Designing a minibinder for the LexA repressor

The target is the bacterial LexA repressor: MMTSSEFRQIREQLGLTQEELAAALRTTRVSVARYESGMRRISGAVQVAITQLANRTQIPMAGVVAAGLPIEPVTQSEWVEVPPGMVRKGETFALRVKGESMIEDGILPGDLVVVRKQATAHNGQTVVALVNREATIKTYFKRATNIELHPANVAMKPFVVTPEDEFSIEGVLVGVIRHCENA

The starting binder is: SPDRLRLTNKDGESIILTPDDYPPGFDIKKFLEDDDIDDDDKRILLSVFAIQKGIISNLDDLTAELV

A model of the two together, with the target as the first chain:
Amino acid sequence: MMTSSEFRQIREQLGLTQEELAAALRTTRVSVARYESGMRRISGAVQVAITQLANRTQIPMAGVVAAGLPIEPVTQSEWVEVPPGMVRKGETFALRVKGESMIEDGILPGDLVVVRKQATAHNGQTVVALVNREATIKTYFKRATNIELHPANVAMKPFVVTPEDEFSIEGVLVGVIRHCENA
Amino acid sequence: SPDRLRLTNKDGESIILTPDDYPPGFDIKKFLEDDDIDDDDKRILLSVFAIQKGIISNLDDLTAELV
């Protein structure tokens, strides 16, 4: 039977606040606080639930991405396996890379890019973004007067987002999964 | 099969859970039939299974039926 201390330790290892864990479990922060204080018994069901979060290995395949094109949503549900622990916080999804258009950013055709869905980013984070409805994967920097999108290839110049550009962040890149041809 | 479960939300969206969606050795039928498990705790676990399967957009009022 899981103890309150073990429950809290799993939450801390996941890097979640009580409120974030409550959201992931679809319960209330008060319930999480009560589990951690011993005021509410941790049933086997709750133990399985938090253990499943800690061992999550599947995320939704949300679409297909190629630079210069809109993100193509999937028409049917598809799931992809990811390493345990890659999904920690928030809503996470995968995009399949189509074509060779992202090679200059170190991303090959057939790669899965694992994305934490969010509309904002901190400087130095790699983002999946839309610029004028065209997808790009670049390192994000917000400067005093503009936004810069830096490619992984240092030989390429940063793209400067202007006020005339339509810009949105789809999420922060948390990993890339590549299938190697040696089966 | 006692190991397959249809989850349906209040909007009529449904998914099928199979043994691959449970931890090894988890008995879904015994879990559903256990009246000693708090209904909120049942909902928590079913919601986690549904989120990890990722097909249901609304997790309110999940109903579960063996298929």

Every structure and every effect on binding described here is a computer prediction, not a measurement.

Problem: Does changing the binder by I55->G improve predicted binding to the target?

Solution: Yes, it is an improvement. Neither isoleucine nor glycine keeps a steady hold on the target from this loop position, so the contacts do not explain the gain. Glycine may simply let the loop turn more easily. This design becomes the parent, the best so far, on which further changes are made.

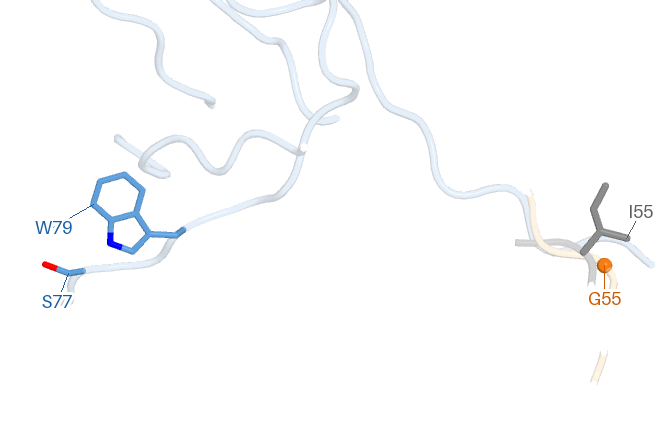
I55->G near target S77 and W79, with the old side chain gray, the new residue orange and target residues blue. Here and below, any dashes link polar atoms that lie close in one sampled model; the text counts only contacts that most of the models share.

Problem: Should we prioritize D41->S when choosing which binders to make?

Solution: No, predicted binding falls sharply. Binder D41, in the second helix, hydrogen bonds to target Y35 and S43, forms a salt bridge with R40 and rests against V46. With serine, the binder cannot be placed reliably. A shorter, uncharged side chain probably cannot sustain that network, and D41 stays.

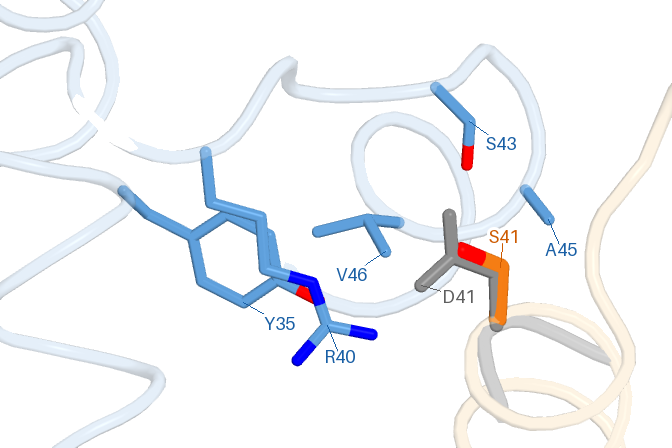
D41->S laid onto the parent's pose, with target Y35, R40, S43 and V46.

Problem: Assume L59->I and V67->I are introduced. Is binding predicted to drop?

Solution: No, it is predicted to stay about level. Either isomer at binder loop position 59 lies against target R26, and the binder's last residue makes no lasting contact in either form. Binder Q52 loses its packing against target Q52. We keep the parent.

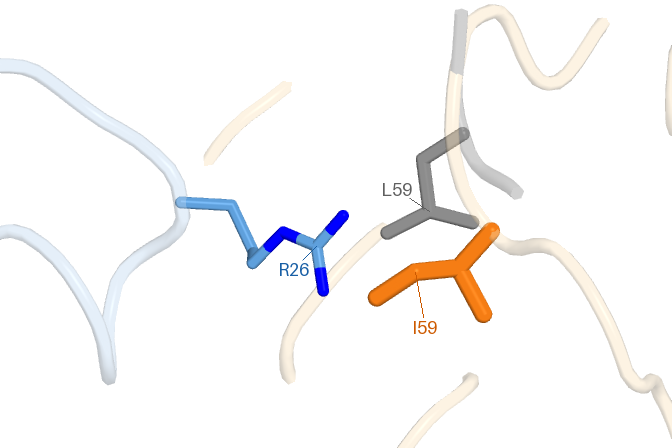
L59->I beside target R26.

Problem: Does the design with I37->D and D38->P represent an improvement?

Solution: Yes, predicted binding improves. In the loop before the second helix, binder D37 settles against target A45, which isoleucine only grazed. Position 38 trades a faint touch on target R40 for faint touches on R41 and S43. Elsewhere, binder D20 and D21 gain backbone hydrogen bonds to target R56 and Q52, and binder F26 meets target V48, though the two Q52 residues stop packing together. Aspartate may suit this spot, or proline may stiffen the loop; we cannot divide the credit. Both changes go forward.

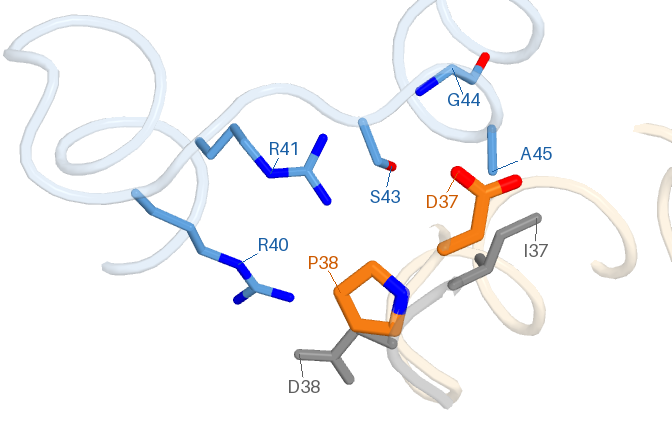
I37->D and D38->P with target R40, R41, S43 and A45.

Problem: Should R43->Y move up our list of binders to make?

Solution: No, computed binding falls. Binder R43, in the second helix, hydrogen bonds to the backbone of target R26, a residue that tyrosine only brushes. Binder D20 also loses its bond to target R56, and binder D40 its salt bridge to target R40. A rigid ring seems a poor substitute for arginine's long reach and hydrogen-bonding tip. The parent stands.

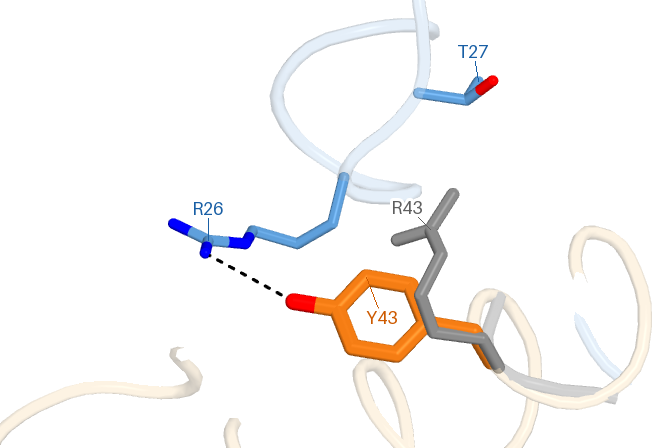
R43->Y beside target R26 and T27.

Problem: Suppose we introduce D37->P and F49->V. Is binding expected to drop?

Solution: Yes, it is predicted to drop steeply. Proline in the binder's loop only skims target S43 and A45, and valine in the second helix scarcely reaches target Q52, where phenylalanine was packed. A new salt bridge from binder D36 to target R41 and contact between binder V48 and target L53 do not compensate. Either loss of packing could be responsible, and neither change is kept.

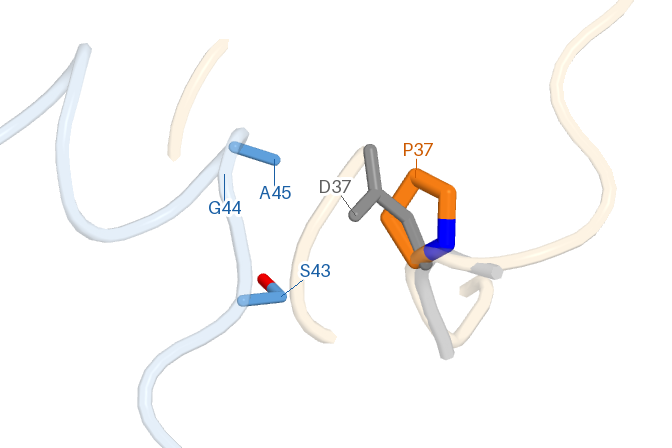
D37->P with target S43, G44 and A45.

Problem: Does D37->F improve binding to the target?

Solution: No, the prediction is a large regression. The ring does lie against target G44 and A45, but binder D20 loses its backbone bond to target R56, and binder D41 no longer packs against target S43. Perhaps a bulky hydrophobic group in this loop nudges the binder out of position. D37 remains.

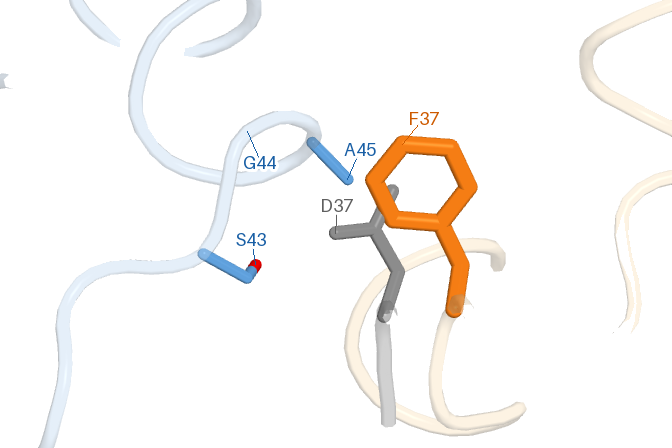
D37->F with target S43, G44 and A45.

Problem: Should we prioritize a design carrying D34->S, I51->A and L59->I?

Solution: Yes, predicted binding rises. Alanine at 51 withdraws a second-helix contact with target R26, loop residue 59 maintains its own, and loop residue 34 has no steady partner before or after. Binder D37 gains a hydrogen bond to the backbone of target A45, and binder V48 reaches target L53. The helix may be seating better, but no single change can claim the gain. All three enter the parent.

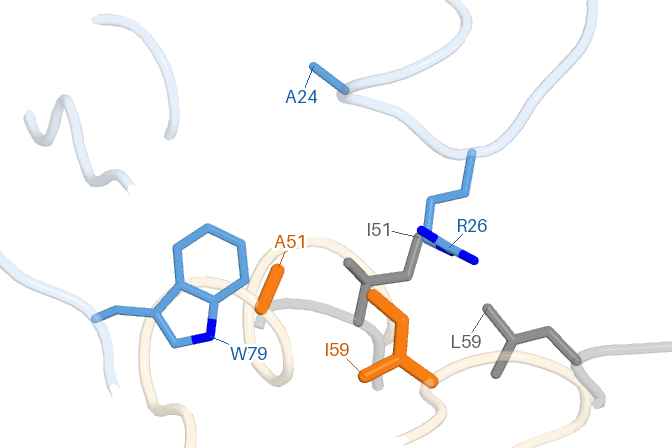
I51->A and L59->I with target A24, R26 and W79.

Problem: Assume D36->W and S57->N are made together. Is binding predicted to drop?

Solution: Yes, the predicted drop is large. Binder D36 makes a backbone hydrogen bond with target R41, whereas tryptophan finds no stable contact, and binder F31 comes away from target A45. Loop position 57 has no steady contact either way. That suggests the big ring disturbs the loop around 36, although the pair does not prove it. We discard both.

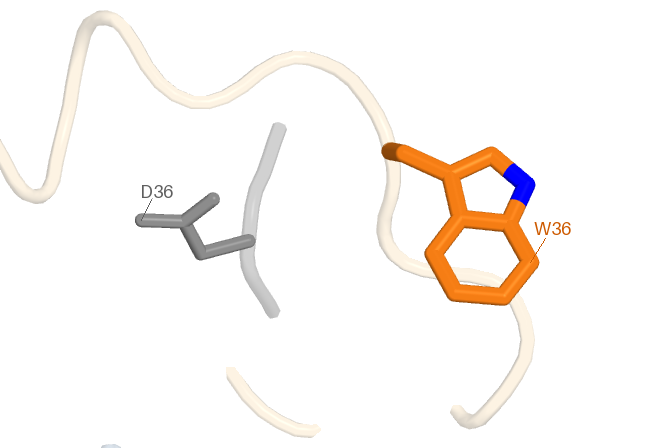
D36->W, with the old binder laid onto the new pose.

Problem: Is the combination of D41->L, S47->D and S57->Y an improvement?

Solution: No, it is a severe regression in modelled binding, with no dependable placement on the target. Leucine cannot supply binder D41's polar bonds to target Y35, S43 and R40, a likely cause given what serine alone does there. Replacing binder S47, which leans on target R26 from the same helix, or the noncontacting S57 may contribute. The parent is unchanged.

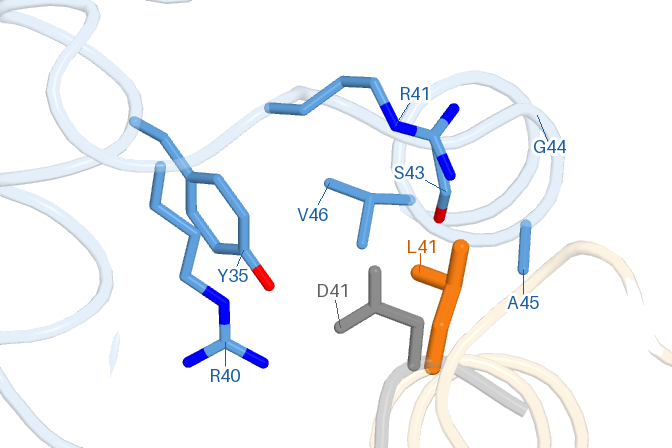
D41->L laid onto the parent's pose, with target Y35, R40, S43 and V46.

Problem: Does a binder with P23->H, D40->K and I44->V deserve priority?

Solution: No, predicted binding falls a long way, and no convincing bound arrangement emerges. In the parent, loop residue P23 sits against target V48 and Q52. On the second helix, binder D40 pairs with target R40, and binder I44 covers target L25 and T27. Lysine would put like charges together, valine shortens a hydrophobic contact, and histidine removes proline's restraint on the loop. Any of these might hurt, and none is adopted.

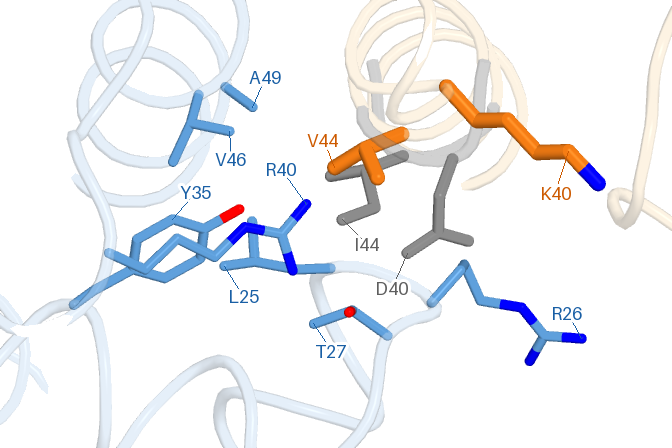
I44->V and D40->K with target L25, T27, Y35 and R40.

Problem: If we introduce V48->W and G54->Y, is binding predicted to drop?

Solution: Yes, it is predicted to drop heavily, and the binder's position becomes uncertain. Binder V48, in the second helix, nestles among target L25, Q52 and L53, where tryptophan is probably too large. Binder G54 has no steady contact, but its loop may need glycine's flexibility. We stay with the parent.

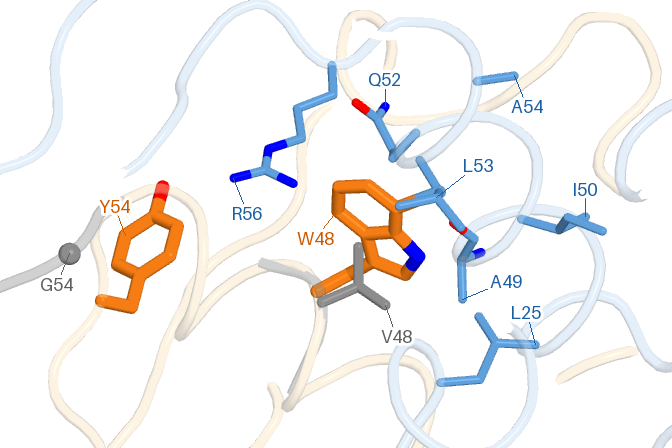
V48->W and G54->Y with target L25, Q52, L53 and R56.

Problem: Do R43->K, V48->F and S57->E together improve binding?

Solution: No, predicted binding is much worse. Lysine keeps the charge of binder R43 but loses its bond to the backbone of target R26. Binder F48 retains target Q52 and L53 but gives up L25, while binder E57 finds no partner. Binder D37 gains contact with target S43, but binder D21, P23 and D40 each lose an interaction. Shape appears to matter beyond charge or hydrophobicity, though the changes are not separated. None goes forward.

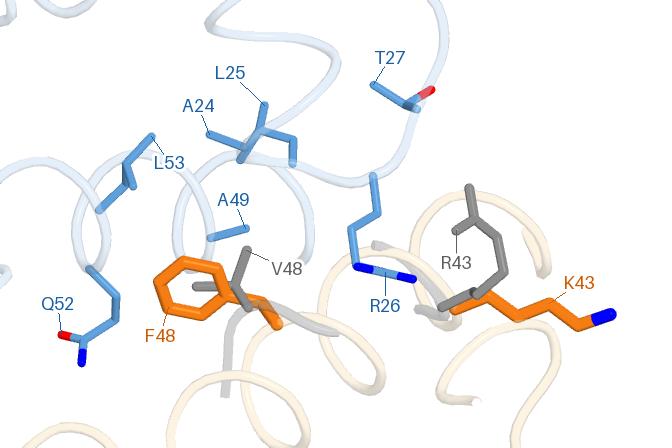
V48->F and R43->K with target L25, R26, Q52 and L53.

Problem: Should we favor S47->A with S57->K when choosing what to make?

Solution: There is no particular reason to; predicted binding is essentially unchanged. Alanine lies against target R26 just as serine does, suggesting that the hydroxyl of binder S47 is dispensable. Lysine at 57 makes no lasting contact. The parent keeps both serines.

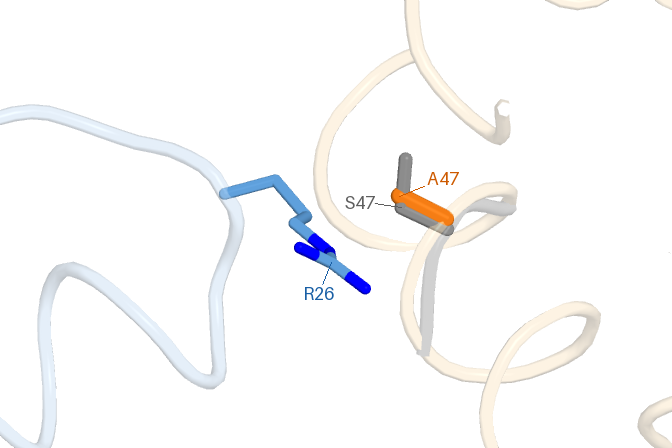
S47->A beside target R26.

Problem: Assume I59->P is introduced. Is binding expected to fall?

Solution: No, it is predicted to hold roughly steady. Proline preserves this loop's contact with target R26, and binder D60 now joins it there. The contact seems undemanding about side-chain shape. With no clear gain, I59 stays.

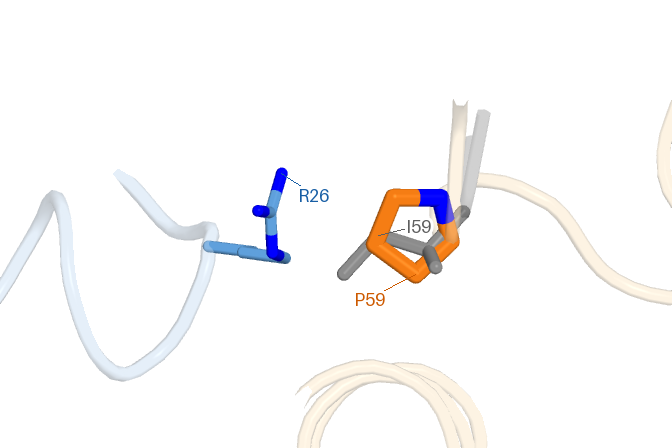
I59->P beside target R26.

Problem: Does the design with P38->W and Q52->E represent an improvement?

Solution: No, computed binding regresses greatly. On the second helix, binder E52 gains a salt bridge with target R56 and still hydrogen bonds to target Q52, but loses the bond to that residue's backbone. In the loop, binder W38 just grazes target R41, where proline grazed both R41 and S43. The cost could come from the added negative charge or from swapping a rigid proline for a bulky ring; the contacts do not settle it. Both changes are dropped.

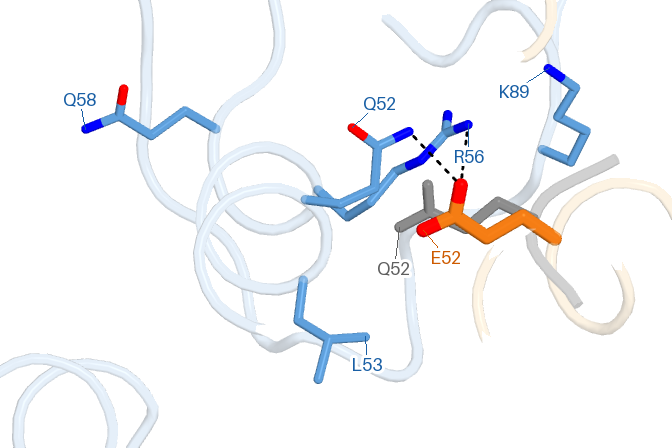
Binder Q52->E with target Q52, L53 and R56.

Problem: Should we prioritize Q52->K in the binder?

Solution: Not especially; predicted binding is about the same. Lysine stays against target R56 but gives up both hydrogen bonds to target Q52. Binder D21, F26 and V48 also lose contacts, while binder D37 picks one up with target S43. Glutamine's hydrogen bonds therefore look replaceable, and the lost backbone bond alone is unlikely to explain the previous result. The parent is retained.

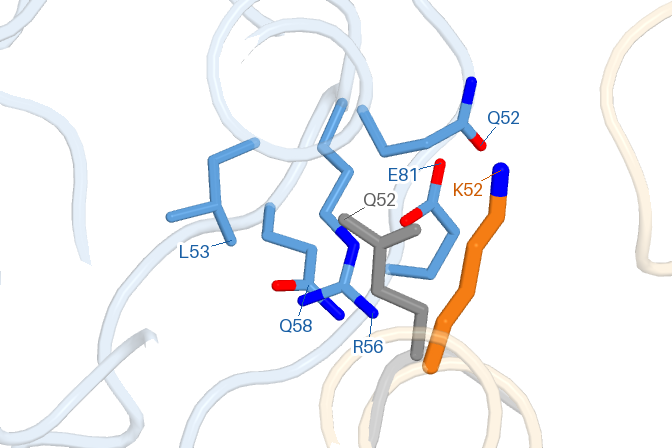
Binder Q52->K with target Q52, R56 and E81.

The best design overall carries D34->S, I37->D, D38->P, I51->A, I55->G and L59->I, and is predicted to bind far better than the start, with a confidently modelled interface.

Its sequence is: SPDRLRLTNKDGESIILTPDDYPPGFDIKKFLESDDDPDDDKRILLSVFAAQKGGISNIDDLTAELV

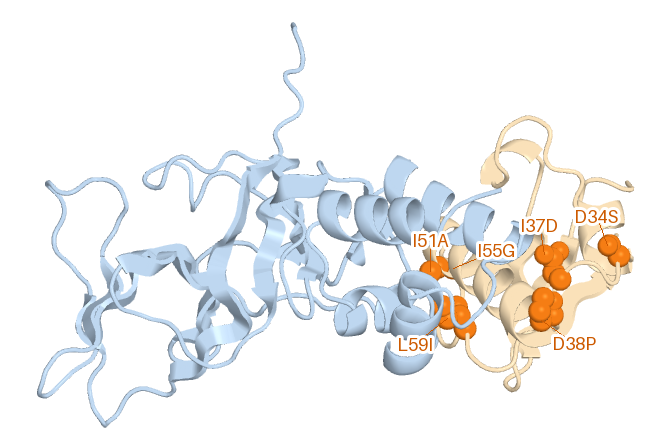
The final complex, with the target pale blue, the binder pale orange and side chains that differ from the start as orange spheres.

What, then, does this target want? The predictions favor a binder whose second helix combines polar anchors with closely fitted hydrophobic side chains. The clearest preferences, each tested by a single change, are aspartate at 41 for target Y35, R40 and S43, arginine at 43 for the backbone of target R26, and aspartate over phenylalanine at loop position 37, which ends up bonded to the backbone of target G44 and A45.

Binder I44, L45, V48 and F49 cover the target surface around L25, A49, Q52 and L53, supported by binder P23, F26 and F31, while binder D40 pairs with target R40. The case for these rests on contacts or combined changes, so it is less direct. There is more latitude at binder 47, which accepts serine or alanine, at 59, which accepts leucine, isoleucine or proline, and at 52, which accepts glutamine or lysine.

The predictions also favor glycine at binder 55. They argue against removing the acids that face target R40 and, with less certainty where changes came together, against putting large aromatic rings at binder 48 or in the loop from 36 to 38.